# A nanobody against holo-[acyl-carrier-protein] synthase

The target is holo-[acyl-carrier-protein] synthase from Clostridia.

Target sequence: MSIGIDIVEVERIKRACKNKRFFKKIFSDKEINTLNENKFFFQSIAARFAAKEAVAKALGTGIGEVSWKDIEILKDEKGKPRVFLYGKAKDIFLKKGFKFIDISLSHTKEYACAVACIMGGLFDESGNAGNHEENG

Starting nanobody, numbered sequentially along the chain: EVQLVESGGGLVQAGGSLRLSCAASGFTDDILGMTWYRQAPGKEREWVAAINFVEGPNYADSVKGRFTISRDNSKNTVYLQMNSLKPEDTAVYYCNVGVLDDDEGSPRYWGQGTQVTVSS

Co-folded model of the target and the binder:
């Protein structure tokens, strides 16, 4: 199990969003369409930015090798946030044998935070050719 | 042209300190962020610390409380102050910088690395 956490000031997001090129480099078109519908626009942006950072930390890379757009945060029909991985982020997720990823988001007027939990290392009945069972 | 120059590596005894620098030049667009990575012999490259103009400093758990990332905008330079160094901190340290660009990618640039060796 791998965990990442991030917290971001909403005011820093507001300042960054004045540069529309920045906004488009971090968020996909699908994310942008969803965010424009939200009355807590800057808090929602801040929370999703924190989520991308948290996921990247849980992958072990931080943002750098993995770009923000490699990590897409969308809502399902019930409004629950879901994570989709692309590019380098997906490659690393698969290479490390991870199987499951989930996130939780929260914000106040001034701050947004996210936690990411990535799980892998499924135990199987066949044992492991070169792998070890790593129960805590 | 964007260029990154790391410096400040060297040999130090365990418990000692080093300050790494990453000087960036040739940027005409906004910098999205700067990240330090390290790679020890025979190991995968790992994330160490990051800073961007949206967030303050972030650290890997293995270095929290010992390392401090900071940025000097007047010199376009990022620093990594490394205190209480341990032999397991021995690695080549790389600076990675992302820039805002009009094309489809967000290009990231890498320095050539600076060696840090911590003796016991």
């Amino acid at each position: 199990m791998s965990i990442g956490i991030d917290i971001v000031e909403v005011e820093r997001i507001k300042r960054a969003c004045k540069n529309k090129r920045f906004f488009k480099k971090i968020f996909s078109d699908k994310e942008i369409n969803t965010l424009n519908e939200n009355k807590f626009f800057f808090q929602s942006i801040a929370a999703r930015f924190a989520a991308k950072e948290a996921v990247a930390k849980a992958l072990g890379t931080g943002i750098g090798e993995v770009s923000w757009k490699d990590i897409e945060i969308l809502k399902d029909e019930k409004g629950k946030p879901r994570v989709f991985l692309y590019g380098k982020a997906k490659d690393i997720f698969l290479k490390k044998g991870f199987k499951f990823i989930d996130i939780s988001l929260s914000h106040t007027k001034e701050y947004a935070c996210a936690v990411a939990c990535i799980m892998g290392g499924l135990f199987d009945e066949s044992g492991n050719a070169g792998n070890h069972e790593e129960n805590g | 042209e964007v260029q990154l120059v790391e410096s400040g590596g060297g040999l130090v005894q365990a418990g000692g300190s080093l300050r790494l620098s990453c000087a960036a030049s040739g940027f005409t667009d906004d910098i999205l962020g700067m990240t330090w990575y390290r790679q020890a012999p025979g190991k995968e490259r790992e994330w160490v610390a990051a800073i961007n103009f949206v967030e303050g400093p972030n650290y890997a758990d293995s270095v929290k409380g010992r390392f401090t990332i900071s940025r000097d905008n007047s010199k376009n330079t990022v620093y990594l102050q490394m205190n209480s160094l341990k032999p397991e901190d021995t690695a080549v340290y790389y600076c990675n910088v992302g820039v805002l660009d009009d094309d489809e990618g967000s290009p990231r640039y890498w320095g050539q690395g600076t060696q840090v060796t911590v003796s016991s």

All structures and binding effects here are computed, not measured.

## The binder's loops near target Trp68, Phe49 and Lys25

G33N replaces a CDR1 glycine that has no steady contact with the target. In this variant, the predicted interaction is strengthened. Asn33 rests against target Trp68, while binder Asp101 gains a salt bridge and Ser106 a hydrogen bond to target Lys25. The side chain probably fills unused space beside the tryptophan. G33N is kept.

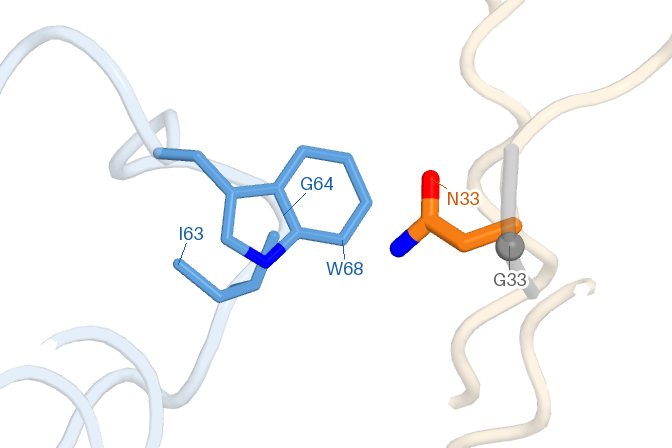
G33N near target Ile63, Gly64 and Trp68, with the old residue gray, the new one orange and the target's residues blue. The close-ups each come from a single predicted structure, whose polar contacts are dashed; some don't hold up in repeat predictions, and the text doesn't count them.

V54I/E55D edits CDR2. Val54 touches target Ile13, Phe22 and Phe49, and its backbone hydrogen-bonds to Arg12. Glu55 lies along target Val8, Phe49 and Glu53, close to the like charges of Asp6 and Glu53. Introducing the pair lowers predicted affinity. Ile54 adds target Ala16, but Asp55 loses its packing with Val8 and Glu53 while staying near both acids. Shortening residue 55 may be the cost, though the pair cannot establish that.

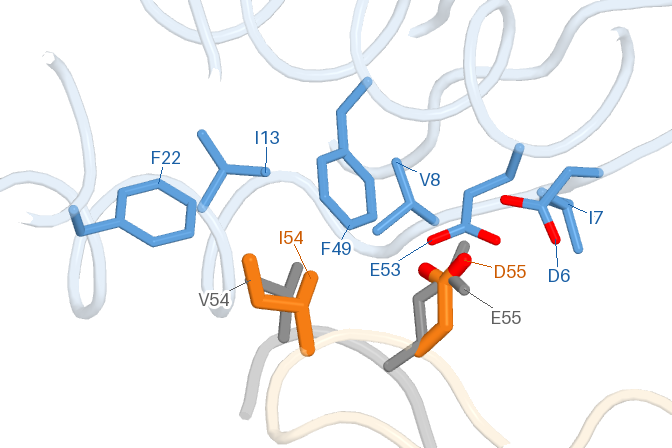
V54I/E55D among target Asp6, Val8, Ile13, Phe22, Phe49 and Glu53.

S106E replaces a CDR3 serine that touches and hydrogen-bonds to target Lys25. For modelled binding, the edit is beneficial. Glu106 holds no steady contact, so the contacts do not explain the gain. S106E is carried forward.

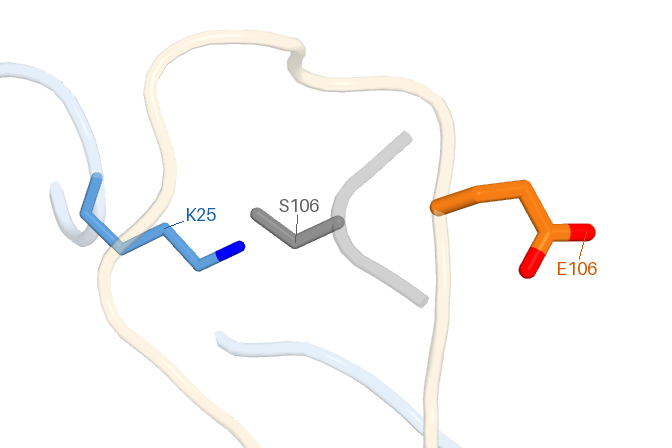
S106E beside target Lys25.

L32P/L100I changes CDR1 Leu32, which touches target Lys25 and Trp68, and CDR3 Leu100, which lies against Arg21 and Lys25 and hydrogen-bonds to Arg21 through its backbone. Against the best design so far, the pair is predicted to leave a far poorer binder. No reliable placement on the target emerges. Proline restricts the backbone and isoleucine branches close to it, so either could distort its loop.

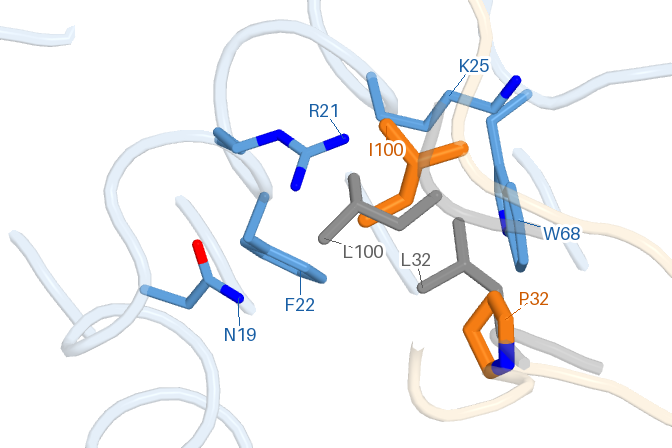
L32P/L100I laid onto the earlier design's pose, near target Arg21, Phe22, Lys25 and Trp68.

## CDR2 and neighboring loops along the target's strand and helices

G56K replaces a CDR2 glycine that only grazes target Arg12. After this edit, the binder is predicted to bind more loosely. Lys56 forms a salt bridge with target Asp6, touches Ile7 and hydrogen-bonds to its backbone. However, binder Asn33 loses target Trp68 and Val54 loses Ile13, so accommodating the lysine may cost more than it returns in this setting.

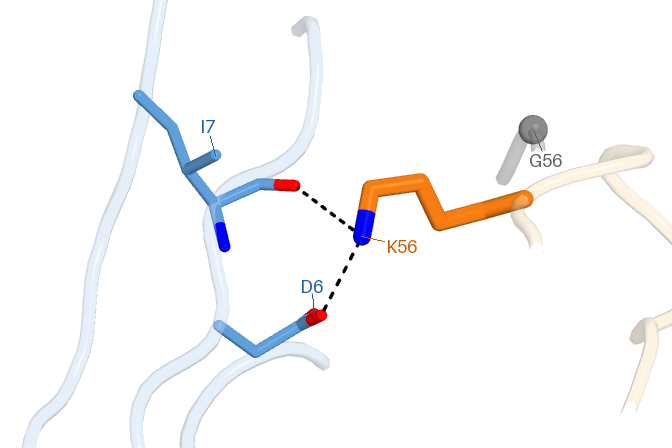
G56K beside target Asp6 and Ile7.

N52D alters a CDR2 asparagine that hydrogen-bonds to target Glu53 and touches Trp68. Swap it in and the modelled binder ends up weaker. Asp52 keeps Trp68 but trades the hydrogen bond for a like charge near Glu53, a plausible penalty when nothing offsets it.

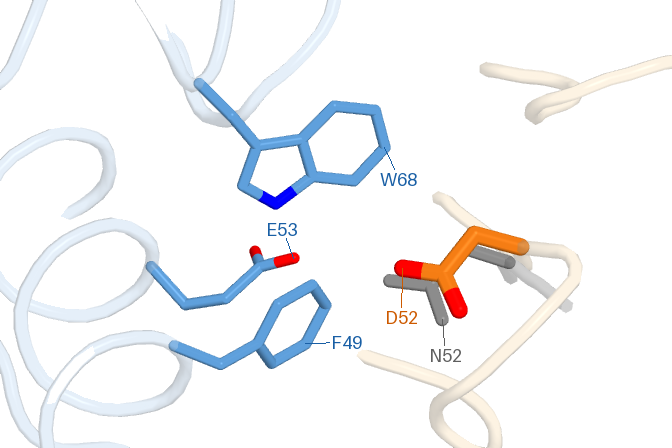
N52D near target Phe49, Glu53 and Trp68.

V54I now comes alone, where the valine touches target Arg12, Ile13, Phe22 and Phe49. In this variant, the computed interaction is about preserved. Ile54 keeps those neighbors and adds Ala16 and a backbone hydrogen bond to Arg12. This largely nonpolar patch seems to accept either size. The best design so far retains valine.

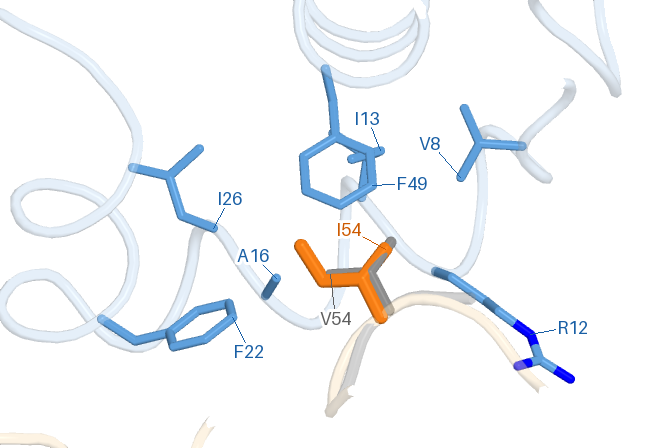
V54I among target Arg12, Ile13, Ala16, Phe22 and Phe49.

E55D alone shortens the glutamate lying along target Val8, Phe49 and Glu53. Introducing it lowers the expected affinity. Asp55 loses that packing yet remains near the negative charges of target Asp6 and Glu53. Glutamate's extra length apparently matters while it reaches this surface, and E55D is the likelier cause of the V54I/E55D result.

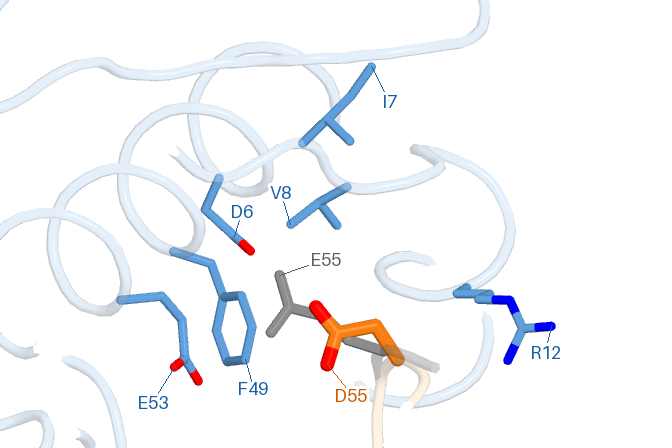
E55D near target Asp6, Val8, Phe49 and Glu53.

N33L replaces the CDR1 asparagine, which in the best design so far touches target Trp68 and hydrogen-bonds to the backbone of Ile63. For predicted binding, the edit is harmful. Leu33 touches both residues but cannot make that hydrogen bond. Binder Leu32 also loses Trp68, and Arg108 loses target Gly64. The position seems to reward a polar group as well as bulk.

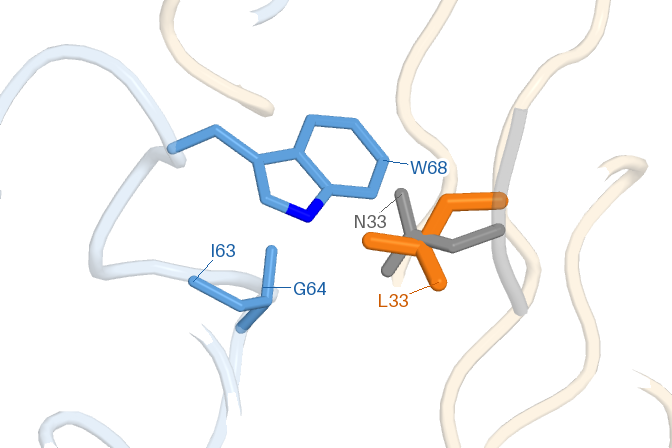
N33L beside target Ile63, Gly64 and Trp68.

G56K/G98L replaces Gly56, which skims target Arg12, and CDR3 Gly98, which has no steady contact. Against the best design so far, the pair is predicted to yield a better binder. Lys56 again engages target Asp6 and the Ile7 backbone, and Leu98 meets Ser67. Binder Asp30 gains a salt bridge with target Arg21, while Glu55 leaves Asp6, Val8 and Phe49. Since G56K alone lost ground, Leu98 makes the difference in this pairing, perhaps by seating the binder to suit the lysine. Both edits stay.

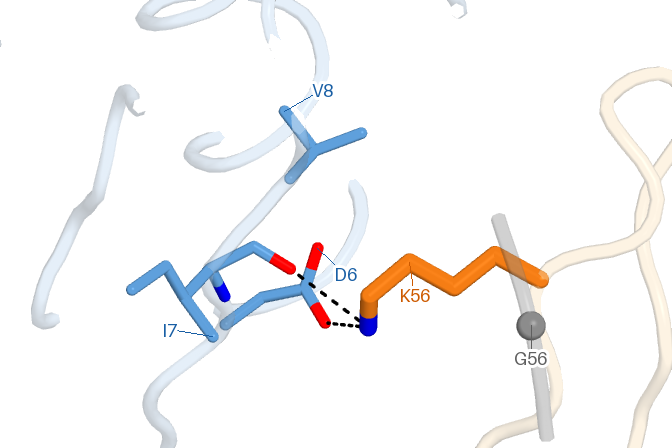
G56K, from the G56K/G98L variant, beside target Asp6, Ile7 and Val8.

N58H changes a CDR2 asparagine that hydrogen-bonds to target Asp6 and Lys57 and rests against the lysine. After this edit, the binder is expected to bind far more loosely. His58 touches and hydrogen-bonds to target Glu53 and Lys57 but gives up Asp6, and binder Lys56 loses target Val8. The ring may fit this charged cluster less well than a compact amide.

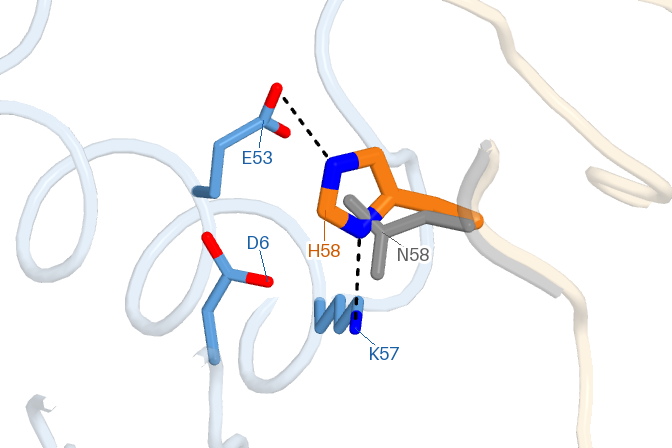
N58H among target Asp6, Glu53 and Lys57.

F53D replaces a CDR2 phenylalanine nestled among target Ala16, Phe22, Ile26, Phe49 and Trp68. Swap it in and the binder is predicted to end up much weaker. Its position on the target becomes uncertain. Aspartate probably both leaves this hydrophobic pocket underfilled and brings a charge where water has little access.

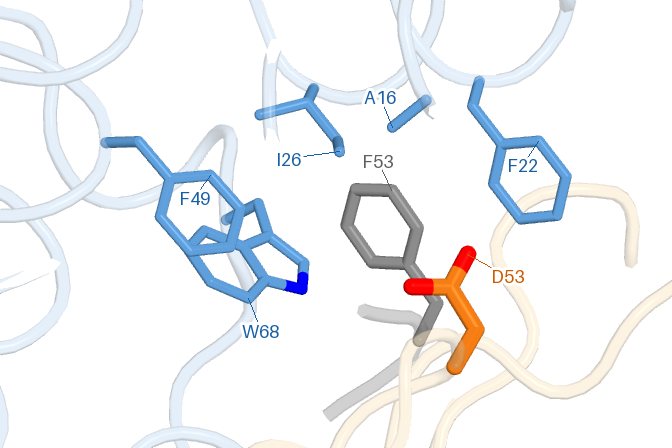
F53D laid onto the earlier design's pose, among target Ala16, Phe22, Ile26, Phe49 and Trp68.

M34N/V54I pairs CDR1 Met34, which has no steady target contact, with Val54, now touching target Arg12 and Phe49. In this variant, the modelled interaction is strengthened. Ile54 adds target Ala16, binder Lys56 gains Arg12, and Asn34 makes no lasting contact. V54I was neutral in an earlier design, so the gain could reflect the changed surroundings or an indirect effect of Asn34. Both edits are kept.

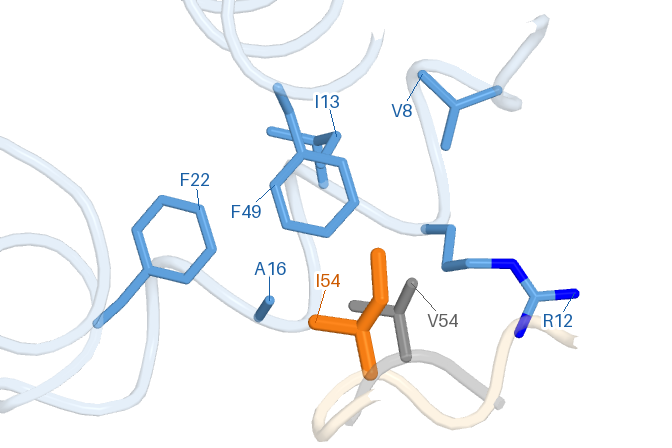
V54I, from the M34N/V54I variant, near target Arg12, Ala16 and Phe49.

N58H returns on this updated design, where Asn58 still hydrogen-bonds to target Asp6 and Lys57. Introducing it sharply lowers predicted affinity. His58 touches Glu53 and keeps its bond to Lys57, but again loses Asp6. The repeat suggests that asparagine's link between those opposite charges matters.

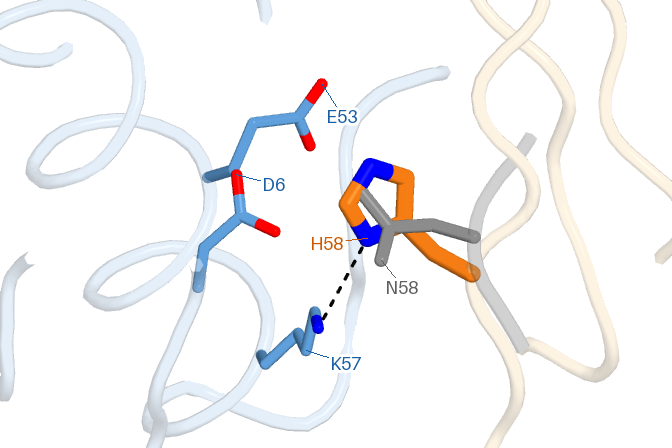
N58H in the updated design, near target Asp6, Glu53 and Lys57.

## The binder's loops around target Arg21, Lys24 and Glu53

D30Y/L32P alters CDR1, where Asp30 forms a salt bridge with target Arg21 and Leu32 touches Trp68. For computed binding, the pair is harmful. Neither new residue holds a steady contact, and binder Asn33 loses its packing with target Ile63. Losing the charge pair, the leucine or both could be responsible.

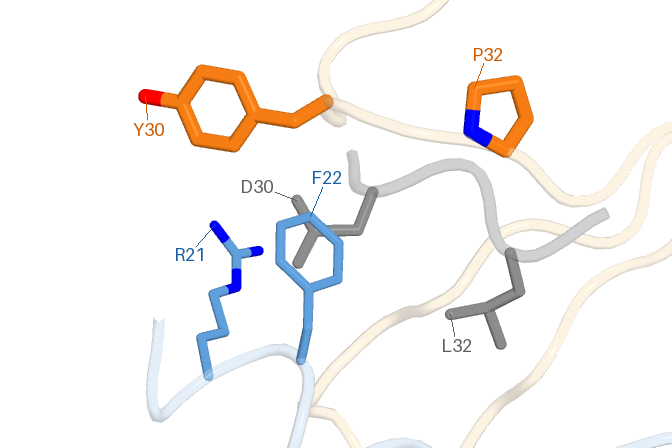
D30Y/L32P near target Arg21 and Phe22, with the old binder laid onto the new pose.

N52D/E55D/V99A/E104D spans CDR2 and CDR3. Asn52 touches target Phe49 and hydrogen-bonds to Glu53, Glu55 holds only a backbone hydrogen bond to Arg12, and Val99 and Glu104 have no steady contacts. Against the best design so far, the set is predicted to give a better binder. Asp104 forms a salt bridge with target Lys24, Asp55 keeps the Arg12 bond, and Ala99 makes no steady contact. Binder Asn33 gains a hydrogen bond to the target's Ile63 backbone and Leu98 reaches Gly64, although Asp102 loses its salt bridge with Arg21.

N52D and E55D each hurt predicted binding alone. Asp52 still faces target Glu53, but the gains may outweigh that repulsion, and Glu55 had already left the surface where its length seemed useful. No single edit can be credited, and all are retained.

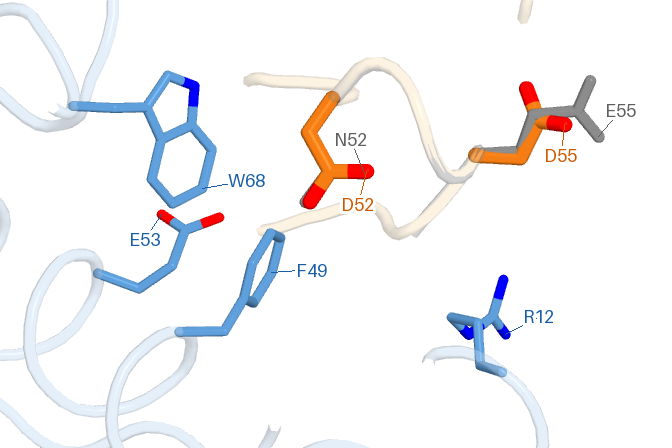
N52D and E55D, from N52D/E55D/V99A/E104D, near target Arg12, Phe49, Glu53 and Trp68.

## The whole interface

The best design overall carries G33N/M34N/N52D/V54I/E55D/G56K/G98L/V99A/E104D/S106E. It is predicted to bind far better than the starting nanobody, with a confidently modelled interface.

Final sequence: EVQLVESGGGLVQAGGSLRLSCAASGFTDDILNNTWYRQAPGKEREWVAAIDFIDKPNYADSVKGRFTISRDNSKNTVYLQMNSLKPEDTAVYYCNVLALDDDDGEPRYWGQGTQVTVSS

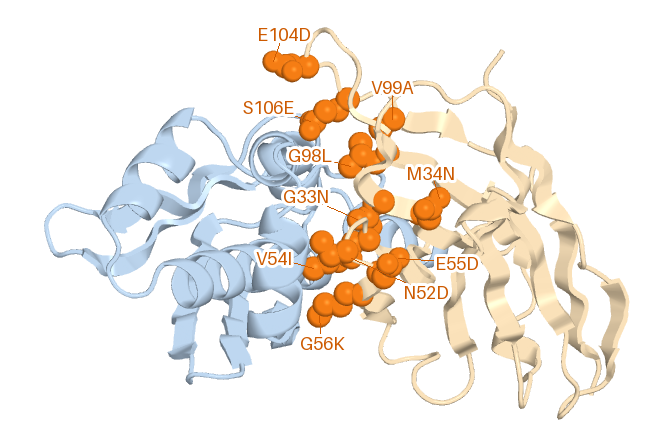
The final complex, with the target pale blue, the binder pale orange and side chains that differ from the start as orange spheres.

The predictions favor a hydrophobic center: binder Phe53 against target Phe22 and Ile26, with valine or isoleucine at 54 beside Phe49. Around it they favor compact amides, with Asn33 bonding to the target's Ile63 backbone and Asn58 linking Asp6 to Lys57. Lys56 complements target Asp6 but is favored only in the company of Leu98, which lies against Gly64 and Ser67.

At the edges, the favored design pairs binder Asp30 with target Arg21, Asp104 with Lys24, and Arg108 with Asp70, while Leu32 and Leu100 flank Lys25. Glutamate is preferred to serine at 106, for unclear reasons. Framework Tyr37, Arg45 and Trp47 hold the target's loop from Thr61 to Glu65, though they were never varied.

The predictions argue against aspartate at 53, histidine at 58 and leucine at 33. Proline at 32 is suspect, although it only appeared alongside other edits. Aspartate at 52 or 55 and lysine at 56 are disfavored as lone edits in the designs where they were tried, yet all belong to the best design, so each needs judging together with its neighbors.